The target is Immunity protein 50 of a polymorphic toxin system, from Kribbella.

Target sequence: MTPYENLPGFDTYVLEESWVLDVTARPGSVVFRLDLVLTPEHPRYKLPHPGNNLFYLDGQLVFEEVTDLEWVAQGAPPAIDATGEIDYGHIDTMTWDSGLYELQGDWGEMRVRARAARLVLDDSGSGDRSS

Starting minibinder sequence: NDPYVVYRKKLPGTDIYLDLWFDKETGDLVAVAEVHPDGRLILRPPTPEEIEEYADDYEKWIRENLQ

The predicted pose of the binder on its target:
Amino acid sequence: MTPYENLPGFDTYVLEESWVLDVTARPGSVVFRLDLVLTPEHPRYKLPHPGNNLFYLDGQLVFEEVTDLEWVAQGAPPAIDATGEIDYGHIDTMTWDSGLYELQGDWGEMRVRARAARLVLDDSGSGDRSS
Amino acid sequence: NDPYVVYRKKLPGTDIYLDLWFDKETGDLVAVAEVHPDGRLILRPPTPEEIEEYADDYEKWIRENLQ
Repeated sequence: MTPYENLPGFDTYVLEESWVLDVTARPGSVVFRLDLVLTPEHPRYKLPHPGNNLFYLDGQLVFEEVTDLEWVAQGAPPAIDATGEIDYGHIDTMTWDSGLYELQGDWGEMRVRARAARLVLDDSGSGDRSS
Repeated sequence: NDPYVVYRKKLPGTDIYLDLWFDKETGDLVAVAEVHPDGRLILRPPTPEEIEEYADDYEKWIRENLQ
């Protein structure tokens, strides 16, 4: 069992402080739209504005070549509201073991079997949330 | 720019729905989502039985929705 921090490309993000904005499941893929917290070691990190402790950029957590998905929603059903009226919270835990990713948060529990998981930031200059 | 068509069917005698995911270009059934009343969602490959049973559903959907 490997915590997400030890996966390639994940060590400059803080998923426990990042916000889940949307979850979309399709054949072969699962995508979390996120307001991602970056660590200072990330090349796109900038100091937060005064009054803020964290630096956020919009991005996605993408699971690739998904073969199986089980999602047990916590409270609200897995309906997605892009206006942000549904609070999905954070990804409190994410682990990997032999191709199986297990995630937990206020939105529930998810098990996804996939070839890879990667974080992708949106293009720079969009939606600055720190002010 | 969605490559899929989704057609929902209720499993008879249950409160479970199946979302049948068809590839728009091939018409093949490529995935089934089980939507359970308790909030559980399972997305999986179709079974051979589901492929056979729902083989004509994509053509029916096209006839009903073709412009």

All structures and binding outcomes below are computed predictions, not measurements.

## Mutant 1

Problem: Suppose the binder has alanine in place of Val30 and tyrosine in place of Leu43. What happens to binding?

Solution: Predicted binding decreases, so the starting design remains the incumbent, the best so far. Leu43 rests against the target's Ala25, Arg26 and Leu69, while Val30 only grazes its Pro27. The mutant cannot be placed reliably on the target. Tyrosine may be too bulky, though either mutation could be responsible.

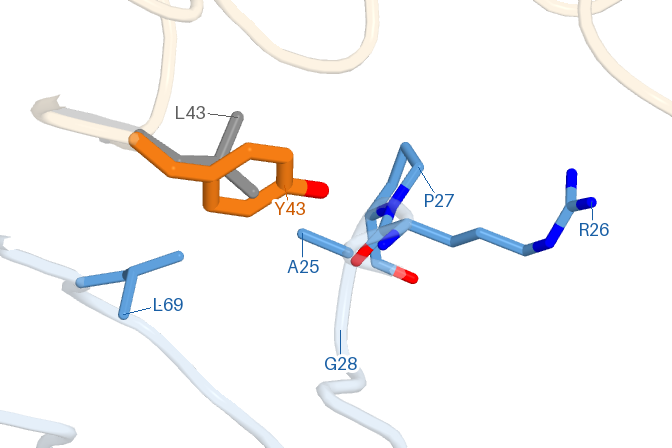
Tyrosine (orange) in place of the binder's Leu43 (gray), with target residues including Ala25, Arg26 and Leu69 in blue. The close-ups each come from a single predicted structure, whose polar contacts are dashed; the text follows the consensus of the predictions, so the two can differ.

## Mutant 2

Problem: Do phenylalanine in place of Arg40, methionine in place of Leu41 and valine in place of Pro45 improve the binder's complementarity with the target?

Solution: No, predicted binding is about the same, and the incumbent stays. Phe40 keeps arginine's contact with target Val72. Met41 reaches beyond target Trp71 to Leu69, Pro78 and Ile80, while Val45 merely brushes target Thr67. The added contacts bring no evident net benefit.

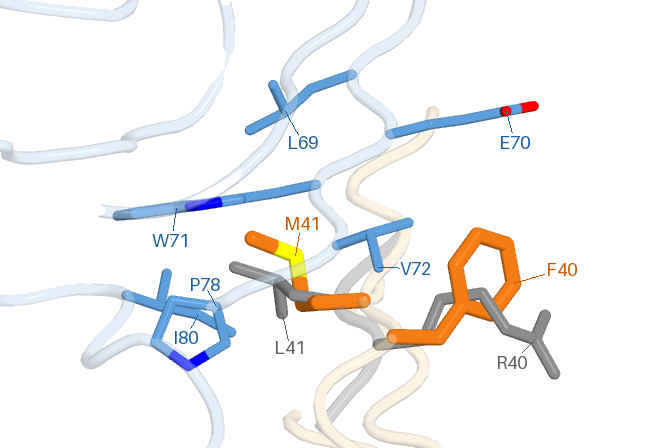
Methionine in place of Leu41 and phenylalanine in place of Arg40, with target Trp71, Val72 and Ile80.

## Mutant 3

Problem: How would glutamate in place of Asp2 and lysine in place of Leu43 change the binder's engagement with the target?

Solution: They greatly weaken predicted engagement, leaving no dependable bound structure. Asp2 forms a salt bridge with target Arg26, which glutamate could in principle preserve. Suspicion therefore falls on lysine, which would bring a charge beside the target's nonpolar Ala25 and Leu69.

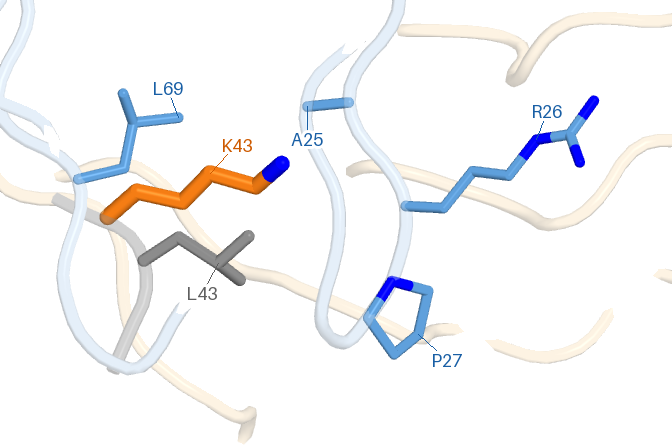
Lysine in place of Leu43, with target Ala25, Arg26 and Leu69.

## Mutant 4

Problem: The binder receives phenylalanine in place of both Trp21 and Leu43. What happens to binding?

Solution: Binding is predicted to decrease, and the mutant's placement is uncertain. In the incumbent, Trp21 lies against target Arg26 and Pro27, and Leu43 shares the Arg26 contact. Both mutations keep hydrophobic side chains, suggesting that shape matters here too.

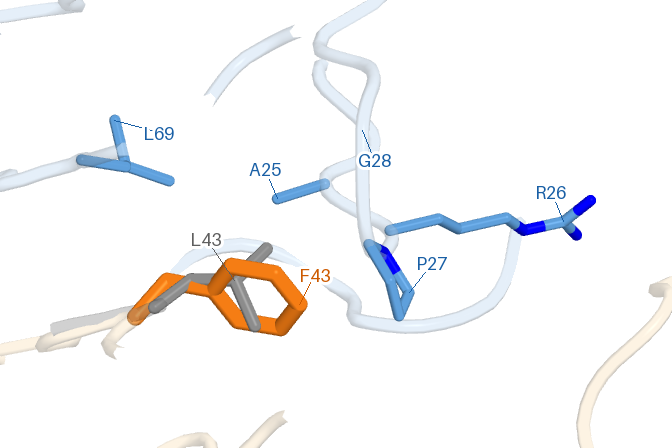
Phenylalanine in place of Leu43, with target Ala25, Arg26 and Leu69.

## Mutant 5

Problem: Does histidine in place of the binder's Ala31 improve complementarity at the interface?

Solution: No, predicted binding worsens sharply. Ala31, on the third strand, sets its methyl group against target Pro27. No credible complex emerges with histidine, probably because this close approach leaves little room for a polar ring.

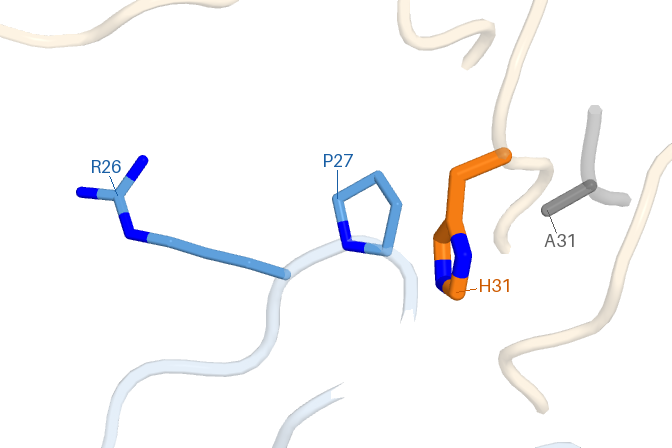
Histidine in place of Ala31, with target Arg26 and Pro27.

## Mutant 6

Problem: How would leucine in place of Trp21 and isoleucine in place of Arg40 change the binder's engagement?

Solution: Modelled engagement becomes far weaker, with no trustworthy binding geometry. Trp21 covers target Arg26 and Pro27, and Arg40 leans on target Val72. Leucine may be a poor substitute for tryptophan's broad face, but the two effects cannot be separated.

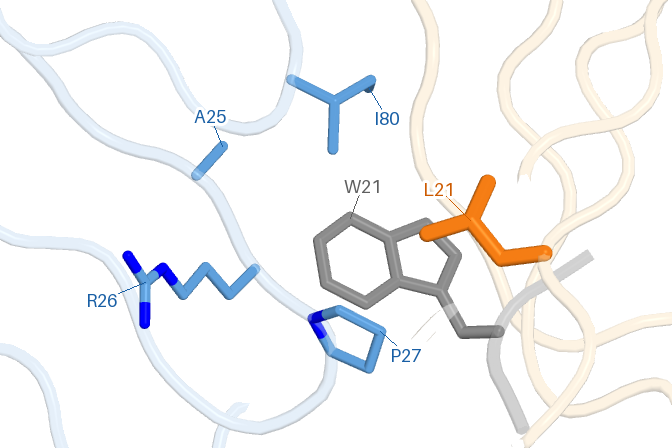
Leucine in place of Trp21, with target Arg26, Pro27 and Ile80.

## Mutant 7

Problem: Consider isoleucine in place of the binder's Leu41. What happens to binding?

Solution: Predicted binding decreases. Leu41, on the fourth strand, both touches target Trp71 and hydrogen-bonds with it backbone to backbone. The mutant has no well-defined placement. Isoleucine is the same size but branches nearer the backbone, which may spoil the fit.

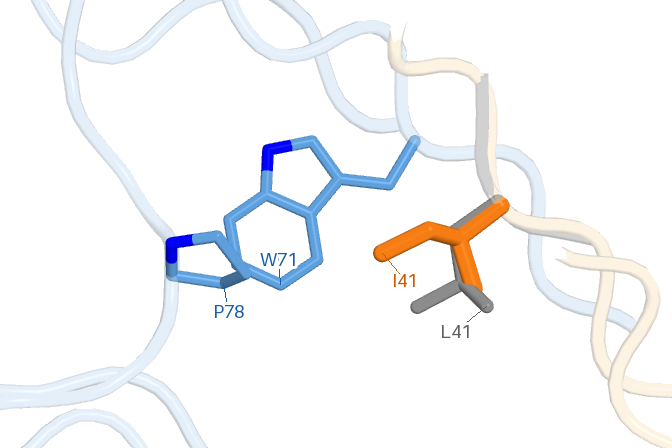
Isoleucine in place of Leu41, with target Trp71 and Pro78.

## Mutant 8

Problem: Do phenylalanine in place of Val30 and serine in place of Arg40 improve the binder's fit?

Solution: No, computed binding worsens, and the bound arrangement becomes uncertain. Serine may be too short to keep arginine's contact with target Val72. Alternatively, phenylalanine may crowd target Pro27, which valine only skims.

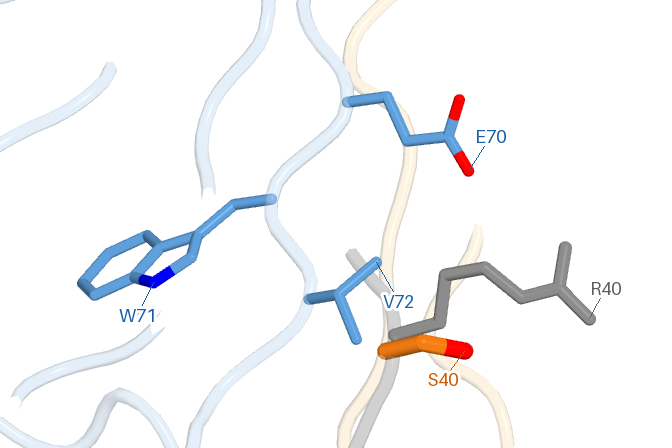
Serine in place of Arg40, overlaid on the incumbent's pose, with target Glu70, Trp71 and Val72.

## Mutant 9

Problem: How would phenylalanine in place of Arg40, isoleucine in place of Leu41 and tyrosine in place of Leu43 change the binder's engagement?

Solution: They severely weaken predicted engagement. The original residues meet target Val72, Trp71 and Leu69, respectively, while their replacements cannot be located reliably. Isoleucine is unfavorable even alone, and tyrosine plausibly adds to the damage along this strand.

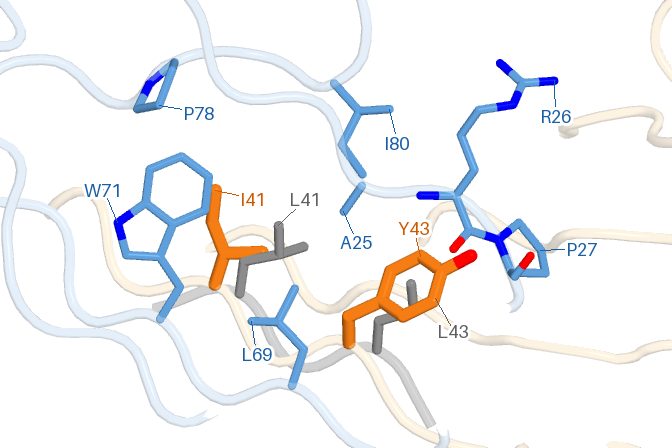
Tyrosine in place of Leu43 and isoleucine in place of Leu41, with target Leu69 and Trp71.

## Mutant 10

Problem: Suppose the binder carries methionine in place of Ile42 and glutamate in place of Leu43. What happens to binding?

Solution: Predicted binding falls steeply, and no convincing complex results. Ile42 lies against target Glu70, but the likelier trouble is at position 43. Burying a carboxylate beside target Ala25 and Leu69 would mean stripping away its water, which is costly.

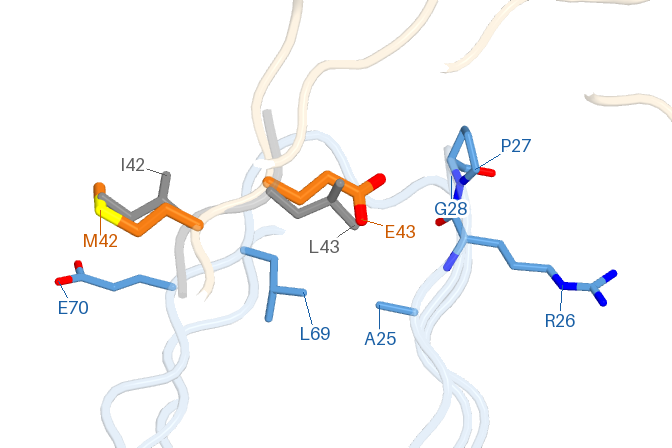
Glutamate in place of Leu43 and methionine in place of Ile42, with target Ala25, Leu69 and Glu70.

## Mutant 11

Problem: Do lysine in place of Tyr4 and glutamate in place of Leu43 improve the binder's complementarity?

Solution: No, binding is expected to be much worse. Tyr4, on the first strand, touches target Pro27, while Leu43 meets target Ala25, Arg26 and Leu69. The new contacts are unresolved, but charged side chains probably suit this largely nonpolar patch poorly.

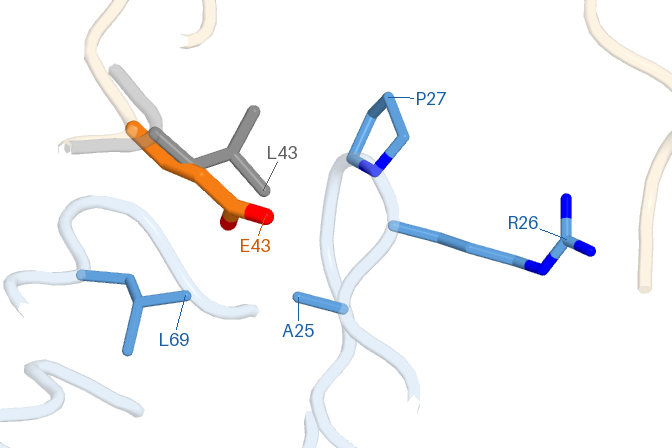
Glutamate in place of Leu43, overlaid on the incumbent's pose, with target Ala25, Arg26 and Leu69.

## Mutant 12

Problem: How would asparagine in place of the binder's Arg44 change engagement with the target?

Solution: It strengthens predicted engagement, and this mutant becomes the incumbent. Arginine hardly reaches target Thr67 and Asp68, whereas asparagine hydrogen-bonds to the backbone of target Leu69. The binder's Pro45 also settles against Thr67. The short amide seems better placed to secure this end of the strand.

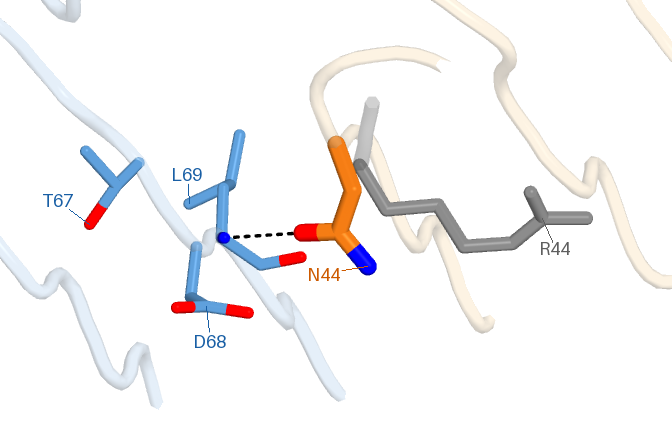
Asparagine in place of Arg44, with target Thr67, Asp68 and Leu69.

## Mutant 13

Problem: The binder now takes methionine in place of Leu43 and valine in place of Pro45. What happens to binding?

Solution: Predicted binding increases greatly, and both mutations join Asn44 in the incumbent. With Asn44 present, Leu43 contacts only target Leu69. Methionine keeps that contact and its backbone hydrogen bond while reaching target Ala25, Arg26 and Pro27, perhaps thanks to its flexibility.

Valine has the backbone NH that proline lacks and gains a backbone hydrogen bond with target Thr67. Asn44 also comes against target Asp68. Neither mutation can claim sole credit, and valine makes no such bond in mutant 2, so context probably matters.

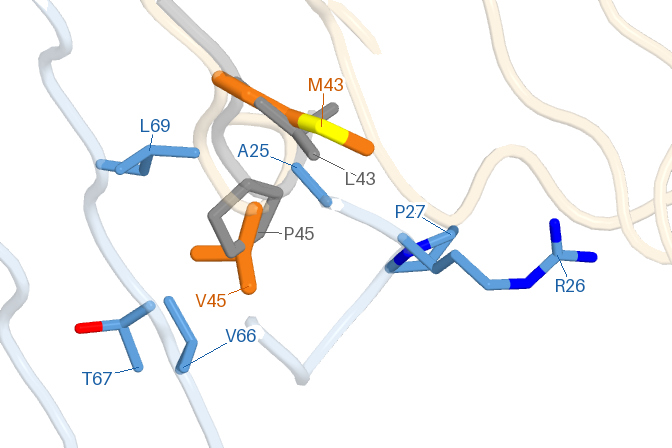
Methionine in place of Leu43 and valine in place of Pro45, with target Ala25, Pro27, Thr67 and Leu69.

## Mutant 14

Problem: Do tryptophan in place of Tyr4 and isoleucine in place of Ala31 improve the binder's complementarity?

Solution: No, modelled binding is far worse. Both larger residues retain their contact with target Pro27, and Asn44 trades packing against target Asp68 for a hydrogen bond. However, Met43 loses touch with target Arg26 and Pro27, suggesting that the extra bulk displaces it.

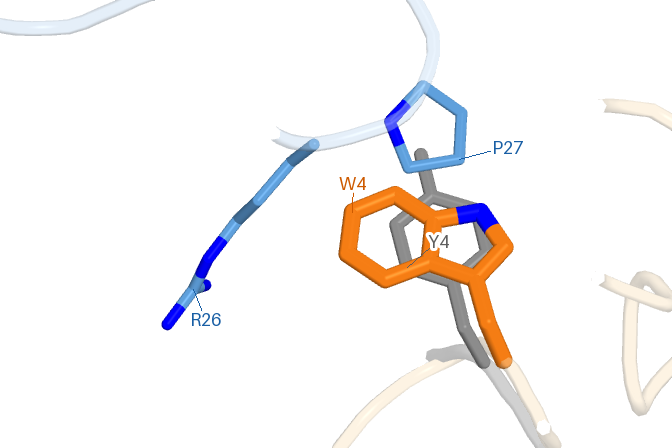
Tryptophan in place of Tyr4, with target Arg26 and Pro27.

## Mutant 15

Problem: How would valine in place of the binder's Ile42 change engagement?

Solution: It leaves predicted engagement essentially unchanged and is not kept. Either side chain makes only glancing contact with target Leu69 and Glu70, so trimming a carbon apparently costs little.

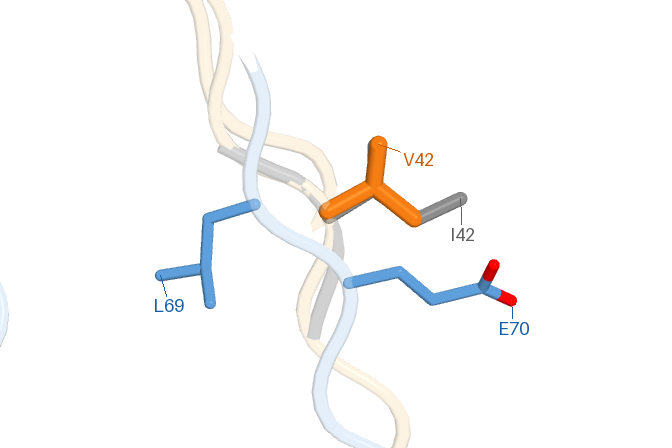
Valine in place of Ile42, with target Leu69 and Glu70.

## Mutant 16

Problem: Consider phenylalanine in place of the binder's Tyr4. What happens to binding?

Solution: Predicted binding stays about level, and the incumbent stands. Both rings rest on target Arg26 and Pro27, so tyrosine's hydroxyl appears dispensable.

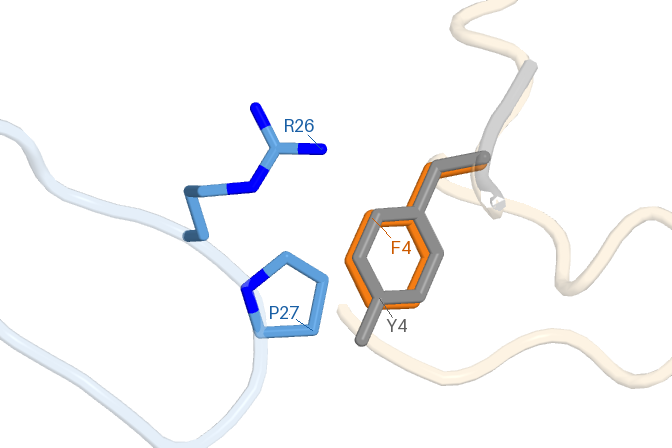
Phenylalanine in place of Tyr4, with target Arg26 and Pro27.

## Mutant 17

Problem: Do phenylalanine in place of Tyr4, glutamate in place of Leu41 and threonine in place of Val45 improve the binder's fit?

Solution: No, predicted binding worsens. Phe4 and Thr45 preserve the earlier contacts. Glu41 keeps the backbone hydrogen bond with target Trp71, but its side chain leaves that residue for target Pro78. Losing hydrophobic contact with Trp71 is a likely cause, although threonine may contribute.

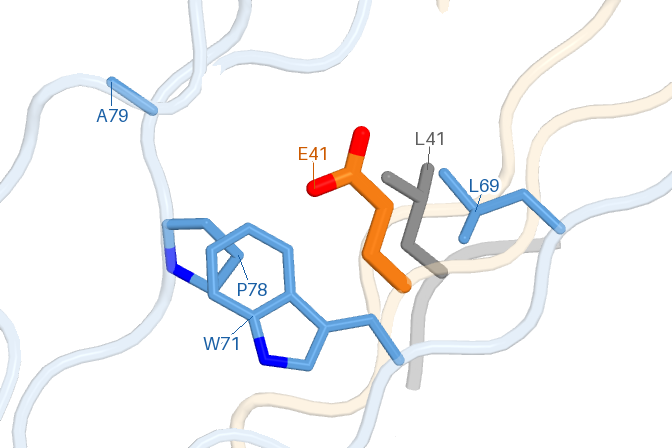
Glutamate in place of Leu41, with target Trp71 and Pro78.

## Mutant 18

Problem: How would leucine in place of Val30, tyrosine in place of Met43 and proline in place of Asn44 change the binder's engagement?

Solution: They drastically weaken computed engagement, leaving the complex ill-defined. Proline lacks asparagine's means of hydrogen-bonding to target Leu69 and may distort the strand. Leucine and tyrosine could also crowd target Pro27, which Val30 and Met43 both touch.

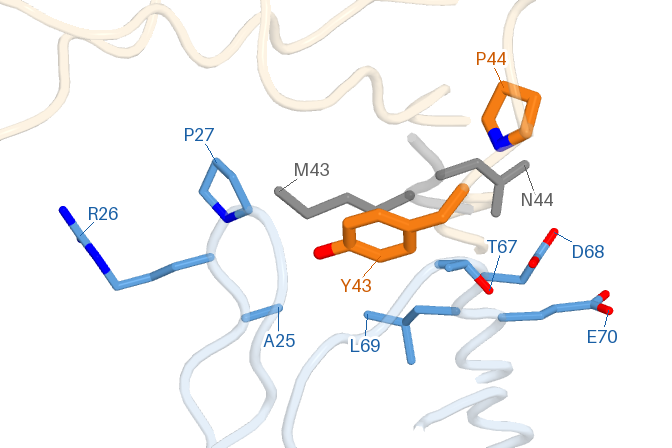
Tyrosine in place of Met43 and proline in place of Asn44, overlaid on the incumbent's pose, with target Pro27, Asp68 and Leu69.

## Mutant 19

Problem: Suppose the binder has phenylalanine in place of Tyr4, isoleucine in place of Tyr17 and phenylalanine in place of Leu41. What happens to binding?

Solution: Predicted binding increases, and all three mutations are kept. Phe41 retains leucine's packing and backbone hydrogen bond with target Trp71 and extends to target Leu69 and Ile80. Phe4 alone makes little difference, and neither residue at position 17 has lasting contact with the target.

Phe41 is thus the likeliest contributor, though an indirect effect of Ile17 is possible. Methionine reaches the same residues in mutant 2 without a net gain, so the rigid ring may matter.

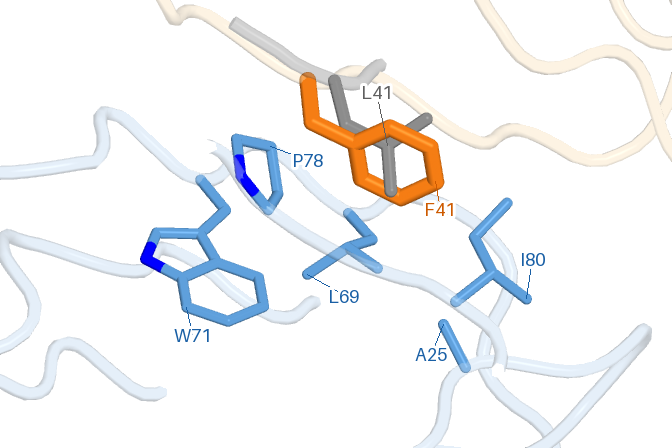
Phenylalanine in place of Leu41, with target Leu69, Trp71 and Ile80.

## What the target favors

Mutant 19 is the best design overall, with a confidently modelled interface and far better predicted binding than the start.

Final sequence: NDPFVVYRKKLPGTDIILDLWFDKETGDLVAVAEVHPDGRFIMNVPTPEEIEEYADDYEKWIRENLQ

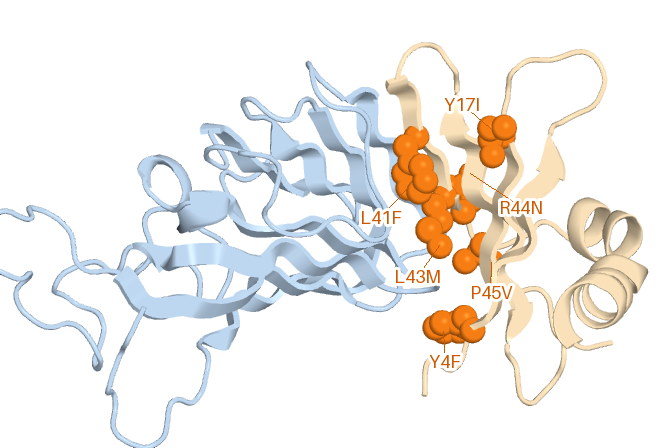
The final complex, with the target pale blue, the binder pale orange and side chains that differ from the start as orange spheres.

The predictions favor a binder strand that pairs with the target's own: binder Gly39, Phe41, Met43 and Val45 make backbone hydrogen bonds with target Ala73, Trp71, Leu69 and Thr67, respectively. Along it, the preferred combination has an aromatic ring at 41, a flexible nonpolar chain at 43, a short amide at 44 and an available backbone NH at 45. Only asparagine's benefit is shown in isolation.

Around target Pro27, the predictions favor the binder's phenylalanine or tyrosine at 4, tryptophan at 21, valine at 30 and small alanine at 31. Binder Asp2 and Arg40 add salt bridges to target Arg26 and Glu70.

They argue against extra bulk at binder position 31 and isoleucine at 41. On the less direct evidence of combined mutations, they also disfavor charges at 41 or 43, aromatic rings at 43, smaller residues at 21 and proline at 44.